User: This minibinder covers a face made mostly of β-strands on a putative nuclear transport factor 2 from Monocercomonoides exilis.

Target: MAATPQAASSSVQQLATETLQRYYTLLDTNREGLNTLYQPTSIMTMEGKEFVGAAILTQLKGLPQMKHTPKHFSIQPSPGPNCFHAMVIGEVQVAGTTASTLFAEYFHLVPNGTNFYVANQFFRTRIA

Starting binder: QEEEEEEEEEEEEEEIVEKLMELAEEVLEEPIQKNKGSEYRIPVSTYRRLIEQLREKVLESLR

Co-folded model of the target and the binder:
């Protein structure tokens, strides 16, 4: 049997939510700051294309300037202490344009000292 | 005339909500399929809770 997820305190789950909010703020305003959220084993899949480790930040820094408006977060325990599966949905707009698109993103968050790192993430957008 | 405009706006909001929830399910299906048998695996019960919690929040945001 696979190990069952351990329940986390509400304060740790709130910290995970805050980490996701900070993720989008950094992505929109200071992409170099995202470096602290990744490990060499981290995997990002963006529109079906996979990036691993250092390639993640390289890909993100190559994206046009954007403004993300995350609207709703859903978070559930995952295996291991204080680990989470999370979903975020919202809207994203490329700078200099008027159109917004819908986005959804999945994260697997794992503790890293006093904060989290992203072990795995999947991102997609869709025109509204 | 005004009733038709309000009805059209409500239908557009419902369509956007449906698109958003469909997108969320599509995004979540990828890790389920790609990561079977790994530490990144998402059990079906966790998938259901993530989607149900998200849907509840979307519905609460509507008036």
């Amino acid at each position: 049997m696979a190990a069952t997820p351990q329940a986390a305190s509400s304060s740790v789950q709130q910290l995970a939510t805050e980490t996701l909010q900070r993720y989008y703020t950094l992505l929109d305003t200071n992409r170099e700051g995202l470096n602290t959220l990744y490990q060499p084993t981290s995997i990002m899949t963006m529109e079906g294309k996979e990036f691993v480790g250092a390639a993640i930040l390289t890909q993100l820094k190559g994206l046009p300037q954007m403004k993300h408006t995350p609207k709703h977060f859903s978070i559930q325990p995952s295996p291991g202490p204080n680990c989470f599966h999370a979903m975020v949905i919202g809207e994203v707009q490329v700078a200099g344009t008027t159109a917004s698109t819908l986005f959804a993103e999945y994260f697997h968050l794992v503790p890293n000292g006093t904060n989290f790192y992203v072990a795995n993430q999947f991102f997609r957008t869709r025109i509204a | 005339q005004e009733e038709e405009e309000e009805e059209e706006e409500e239908e557009e909001e419902e369509e956007i909500v449906e698109k958003l929830m469909e997108l969320a399910e599509e995004v979540l299906e990828e890790p389920i399929q790609k990561n079977k048998g790994s530490e990144y695996r998402i059990p079906v019960s966790t998938y259901r809770r993530l989607i149900e919690q998200l849907r509840e929040k979307v519905l609460e945001s509507l008036r």

How do they meet?

Expert: Two binder helices, joined by a loop, lie across the strands. The binder has 63 residues, so higher residue numbers always belong to the target. All structures and effects on binding here are computed, not measured. Each step mutates the incumbent, the best design so far, and is judged against it.

User: What do L28P, E39P, I42W and K57R do?

Expert: They are predicted to be severely damaging. Leu28 lies against Met87 and Tyr106, whereas proline only grazes Phe122 and probably distorts the first helix. In the loop, position 42 trades His85 and Tyr106 for Ser78, Pro79 and His108. The whole binder shifts, and Leu20 and Leu23 lose Leu102.

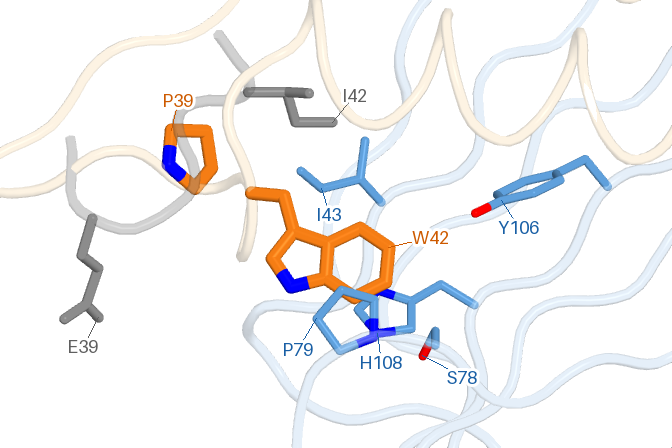
I42W and E39P near target Ile43, Pro79 and His108, with the old binder overlaid on the new pose; old side chains are gray, new ones orange and target residues blue. Dashes in these pictures mark polar contacts in a single prediction; the description keeps to bonds found in a majority of the models.

User: What about V27N, E30V and P31W?

Expert: This is a far poorer predicted binder. In the first helix, Val27 nestles among Met87, Ala104, Tyr106 and Phe122. Asparagine makes backbone hydrogen bonds but leaves Met87 and Tyr106, while Val30 cannot keep glutamate's salt bridge to Arg124. Trp31's new hydrogen bond to Tyr106 apparently cannot compensate.

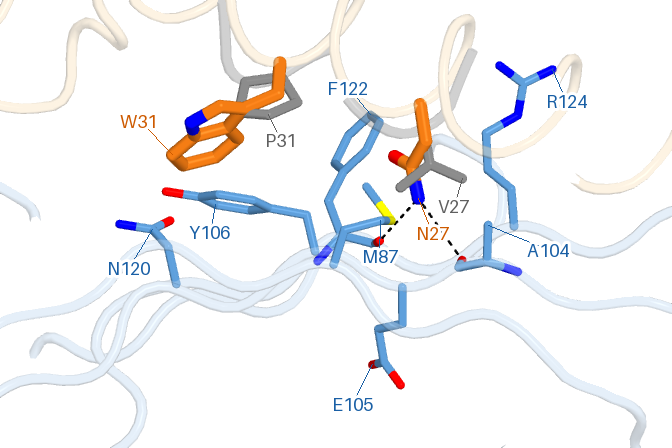
V27N and P31W beside Ala104, Tyr106 and Phe122.

User: And L20I, L28F, P31I and R49L?

Expert: These are expected to reduce affinity. Positions 20, 31 and 49 keep their partners, but Phe28 lacks leucine's contact with Tyr106. Val27 also loses Tyr106, and Glu26 its salt bridge to Arg124, suggesting that the first helix sits less snugly.

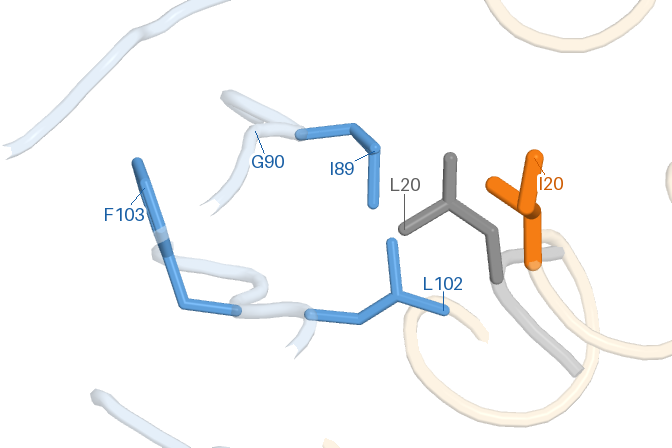
L20I beside Ile89 and Leu102.

User: How do E15R and Y40H fare?

Expert: The pair is predicted to be helpful and gives a new incumbent. Position 15 has no lasting target contact either way, and the loop's His40 gives up tyrosine's packing on His108 and Ala119. The contacts don't explain the gain.

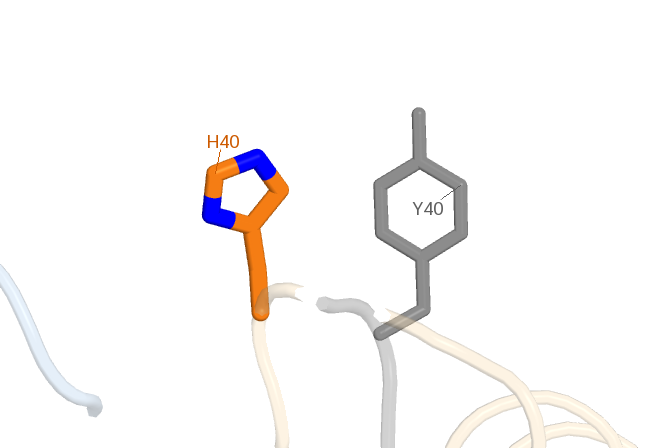
Y40H, with the old binder overlaid on the new pose and no target residue close enough to draw.

User: What happens with Q53V, L54R, K57Y and V58Q?

Expert: They are predicted to diminish binding sharply. All lie in the second helix. Val53 cannot make glutamine's hydrogen bonds to Ser74, Ile75 and Gln76, and Tyr57 loses lysine's bond to the Phe73 backbone. Arg54 abandons leucine's place on His72, Ser74 and Ile89, and Gln58 leaves His72, so much of this helix's grip disappears.

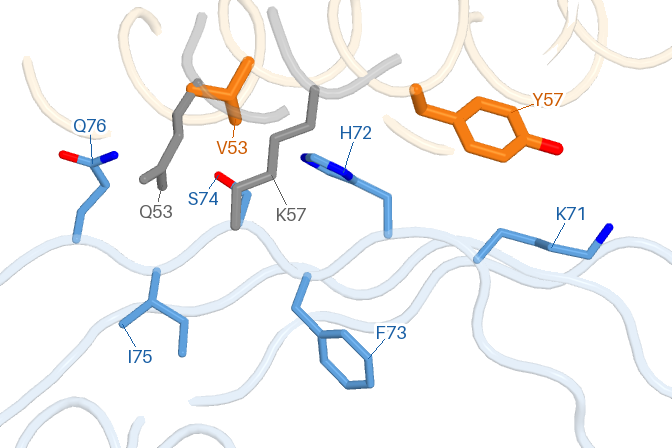
Q53V and K57Y along the target strand from Lys71 to Gln76.

User: And K34M, Q53N, L54R and K57W?

Expert: The set is predicted to be very harmful, with no reliable placement of the binder. Methionine cannot keep Lys34's salt bridge to the target's Glu50, and Arg54 puts a charge where leucine meets Ile89. Either could matter, as could the other mutations.

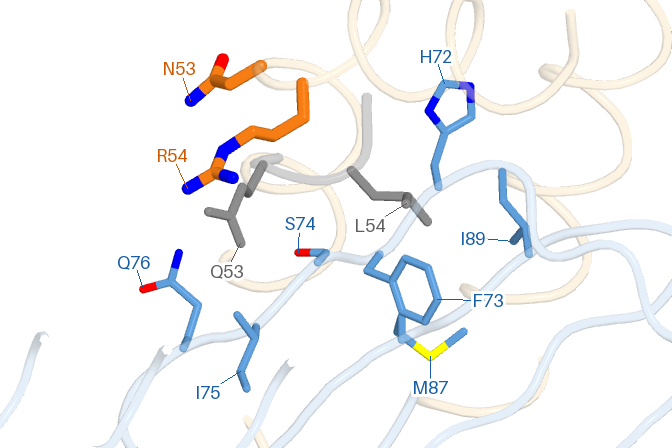
L54R and Q53N overlaid on the earlier pose, near Ser74, Gln76 and Ile89.

User: What about L23F, L28K, L50I and L54M?

Expert: This is a much poorer predicted binder, and its position is uncertain. Leu23 normally fits between Leu102, Ala104 and Arg124, while Leu50 spans Ser74 to Gln76 and His85 to Met87. Hydrophobic replacements of another shape may fit badly, though the charge of Lys28 beside Tyr106 is also suspect.

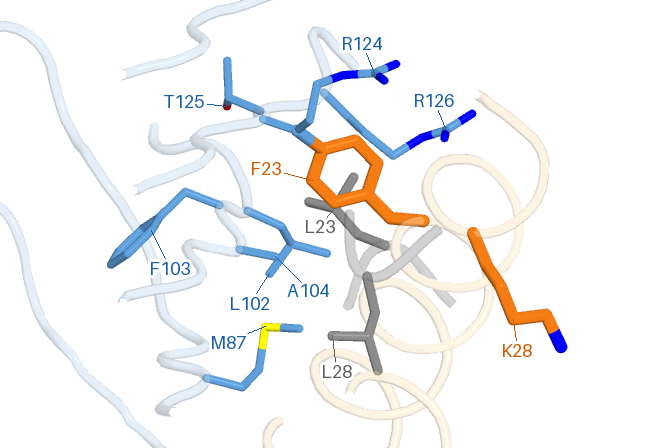
L23F and L28K with Met87, Leu102, Ala104 and Arg124.

User: How about E13D, E30T, P31I and Y47N?

Expert: They are predicted to be tolerated, without a gain, so the incumbent stays. Thr30 loses the Arg124 salt bridge but still touches Phe122, and Ile31 keeps Tyr106 and Phe122. Asn47 drops tyrosine's contacts with His85 and Tyr106. The lost contacts seem dispensable, although new hydrogen bonds, including Arg49 to Gln76, may offset them.

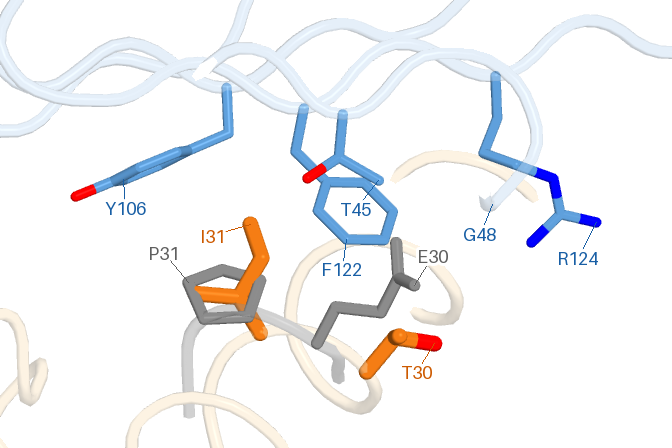
E30T and P31I near Tyr106, Phe122 and Arg124.

User: What follows from L20Y, V27F, E30F and K34R?

Expert: A large drop in affinity is expected, and no dependable pose emerges. Three aromatic rings arrive on the first helix's binding face. They plausibly crowd places where Leu20 already meets Ile89 and Leu102, and Val27 meets Ala104.

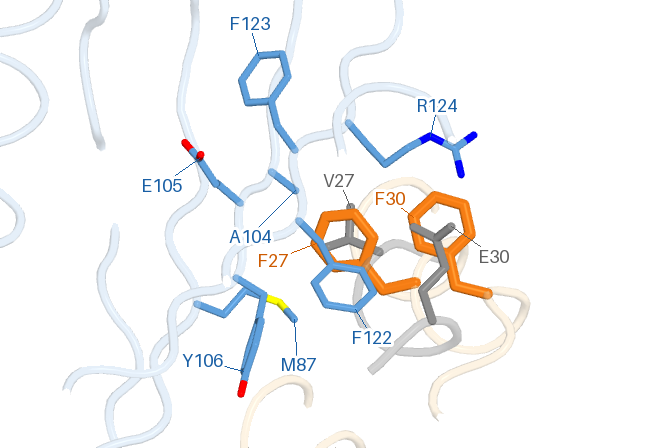
V27F and E30F with Ala104, Phe122 and Arg124.

User: And L23W, P31T, P43I and Q53T?

Expert: These are predicted to be highly damaging, leaving the binding mode unresolved. Tryptophan may be too large for Leu23's site by Ala104. Threonine also shortens the side chain at 53, and removing the binder's Pro43 may loosen its loop.

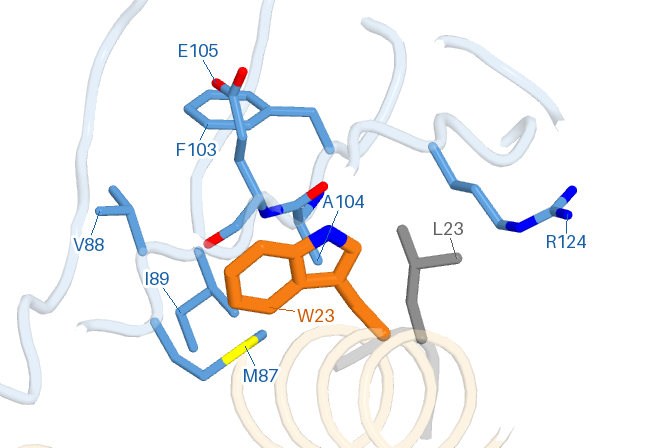
L23W overlaid on the earlier pose, near Met87, Ala104 and Arg124.

User: What do L20G, L23V and L50R do?

Expert: They are predicted to diminish binding greatly, with no trustworthy pose. Glycine and valine remove hydrophobic bulk over Leu102, and glycine tends to weaken helices. Arginine probably forces a long, charged chain into Leu50's close-packed site.

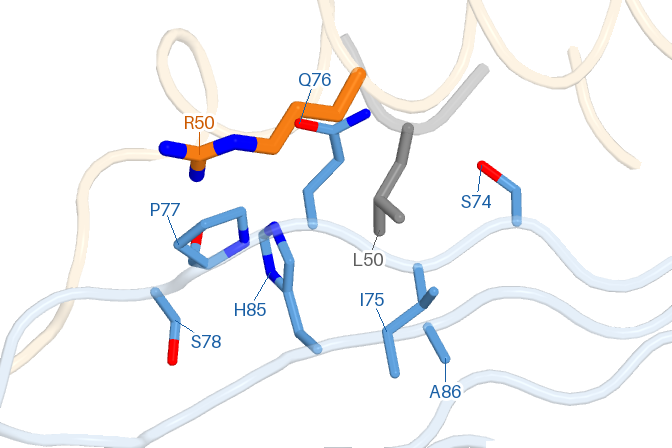
L50R overlaid on the earlier pose, among Ser74, Gln76 and His85.

User: What about Q1S, P31V and R41S?

Expert: The result is a better predicted binder and becomes the incumbent. Positions 1 and 41 make no persistent target contact before or after. Val31 keeps proline's partners, Tyr106 and Phe122, and restores a backbone NH that may steady the helix. That is only an inference, since Ile31 brings no gain in other combinations.

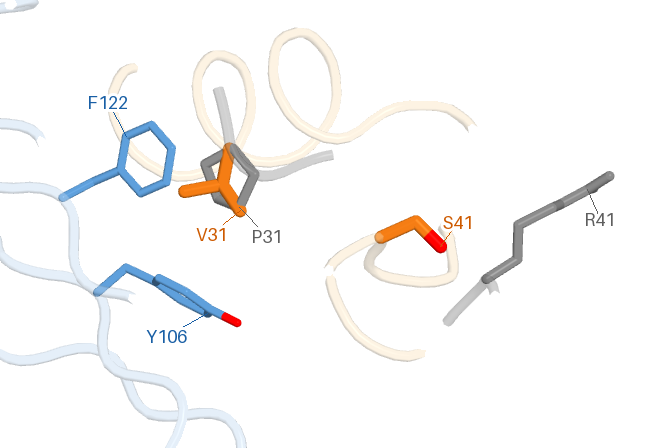
P31V and R41S, with Tyr106 and Phe122.

User: And L50T, L54Q and V58K?

Expert: They are expected to reduce affinity substantially. Thr50 hydrogen-bonds to Ser74 but loses leucine's reach to Ile75, Gln76, His85 and Ala86. Gln54 retains only Ile89, and Lys58 leaves His72. Polar side chains seem a poor exchange for the second helix's hydrophobic face.

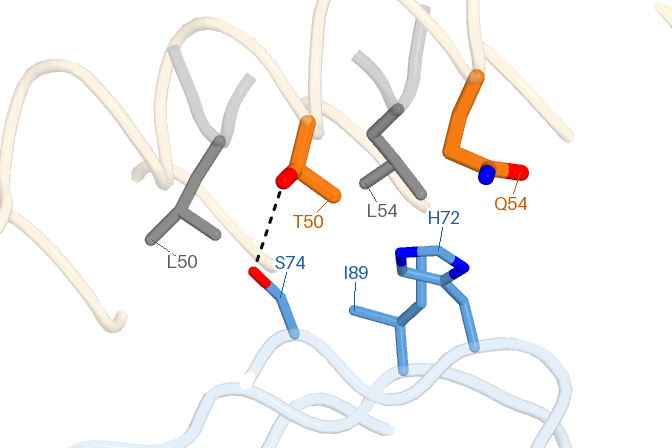
L50T and L54Q near His72, Ser74 and Ile89, with the old binder overlaid on the new pose.

User: How do E14K, Y47A, Q53N and E60A turn out?

Expert: They are predicted to be advantageous and carry forward. Positions 14, 47 and 60 have no regular target contact at this stage. Asn53 rests on Ser74 without glutamine's hydrogen bonds, so those bonds look optional. Alanine favors helices, but the contacts offer no explanation for the gain.

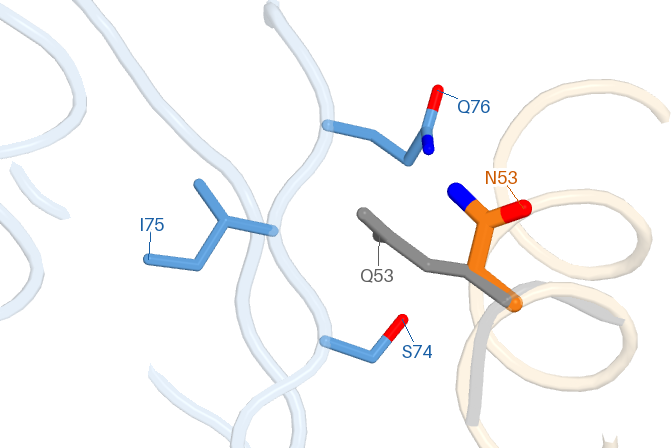
Q53N beside Ser74, Ile75 and Gln76.

User: What about K19D, E26S, N53Q and L54R?

Expert: This combination is predicted to be harmful. Asp19 pairs with Arg126 but gives up lysine's packing on Leu102 and Ala128, while Ser26 loses glutamate's bridge to Arg126. Gln53 regains a bond to Gln76. Arg54 lies on His72, Met87 and Ile89, yet Lys57 loses its Phe73 bond and Val58 leaves His72, suggesting that the helix end is displaced.

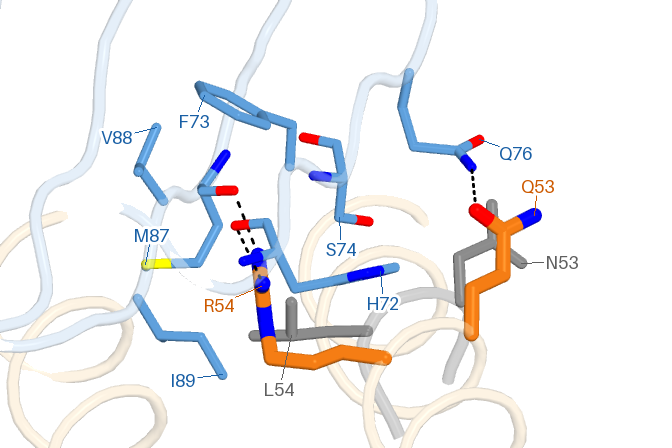
L54R and N53Q near His72, Gln76, Met87 and Ile89.

User: And L20Y, A24D, H40R and L50Q?

Expert: They are predicted to be strongly damaging, and the binder has no convincing placement. Asp24 brings a charge where alanine brushes the nonpolar Met87, Ile89 and Ala104. Tyr20 adds bulk and Gln50 adds polarity at closely packed leucine sites, so several causes are plausible.

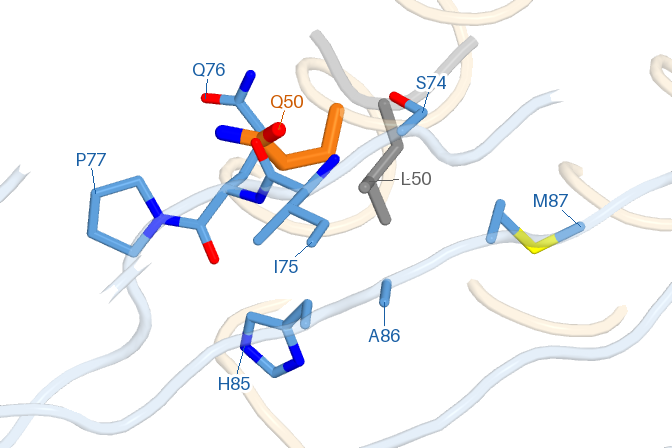
L50Q overlaid on the earlier pose, near Ser74, His85 and Met87.

User: What do E6T and K57Q do?

Expert: They are predicted to be harmless but no improvement, so the incumbent stays. Position 6 has no stable target contact. Gln57 preserves lysine's packing on His72 and hydrogen bond to the Phe73 backbone, suggesting that a positive charge is unnecessary there.

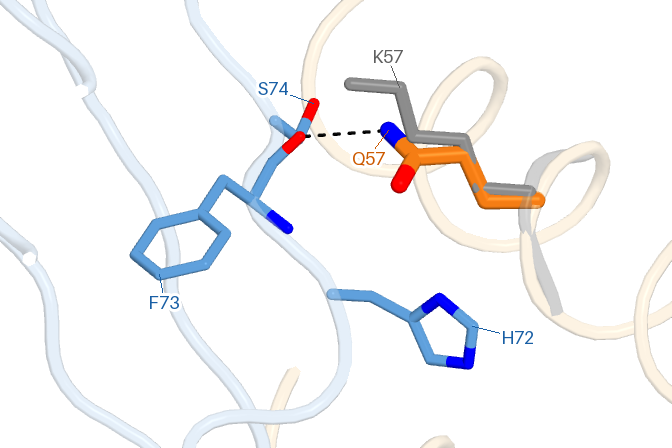
K57Q beside His72, Phe73 and Ser74.

User: Which design comes out best?

Expert: The one carrying Q1S, E14K, E15R, P31V, Y40H, R41S, Y47A, Q53N and E60A. It is a far better predicted binder than the start, with a confidently modelled interface.

Final binder: SEEEEEEEEEEEEKRIVEKLMELAEEVLEEVIQKNKGSEHSIPVSTARRLIENLREKVLASLR

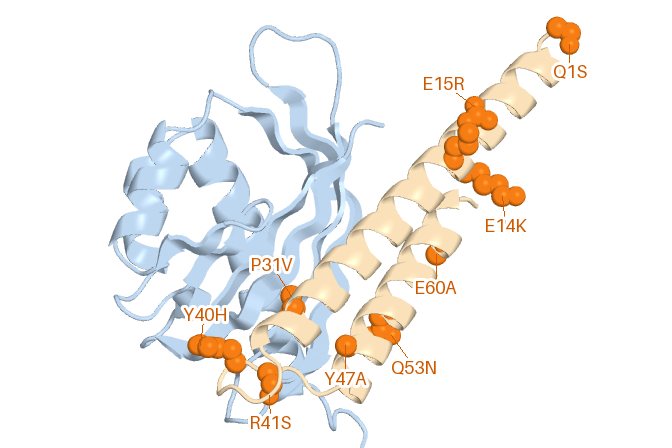
The final complex, with the target pale blue, the binder pale orange and side chains that differ from the start as orange spheres.

User: So what does this target want from a binder?

Expert: The predictions favor medium-sized aliphatic side chains against its strands. On the first helix, Leu20 and Leu23 cover Leu102, Val27 sits by Met87 and Ala104, and Val31 meets Tyr106 and Phe122. On the second, Leu50 lies between Ser74 and His85, while Leu54 and Val58 cover His72.

Polar residues suit the rim: Glu26 and Glu30 pair with Arg126 and Arg124, and lysine or glutamine at 57 bonds to the Phe73 backbone. The bridge at 30 and the hydrogen bonds at 53 appear negotiable.

The predictions disfavor aromatic, charged or polar replacements at 20, 23, 27, 50 and 54, and shrinking those side chains. Because mutations come in groups, individual roles remain inferences, but every predicted gain leaves those five positions intact.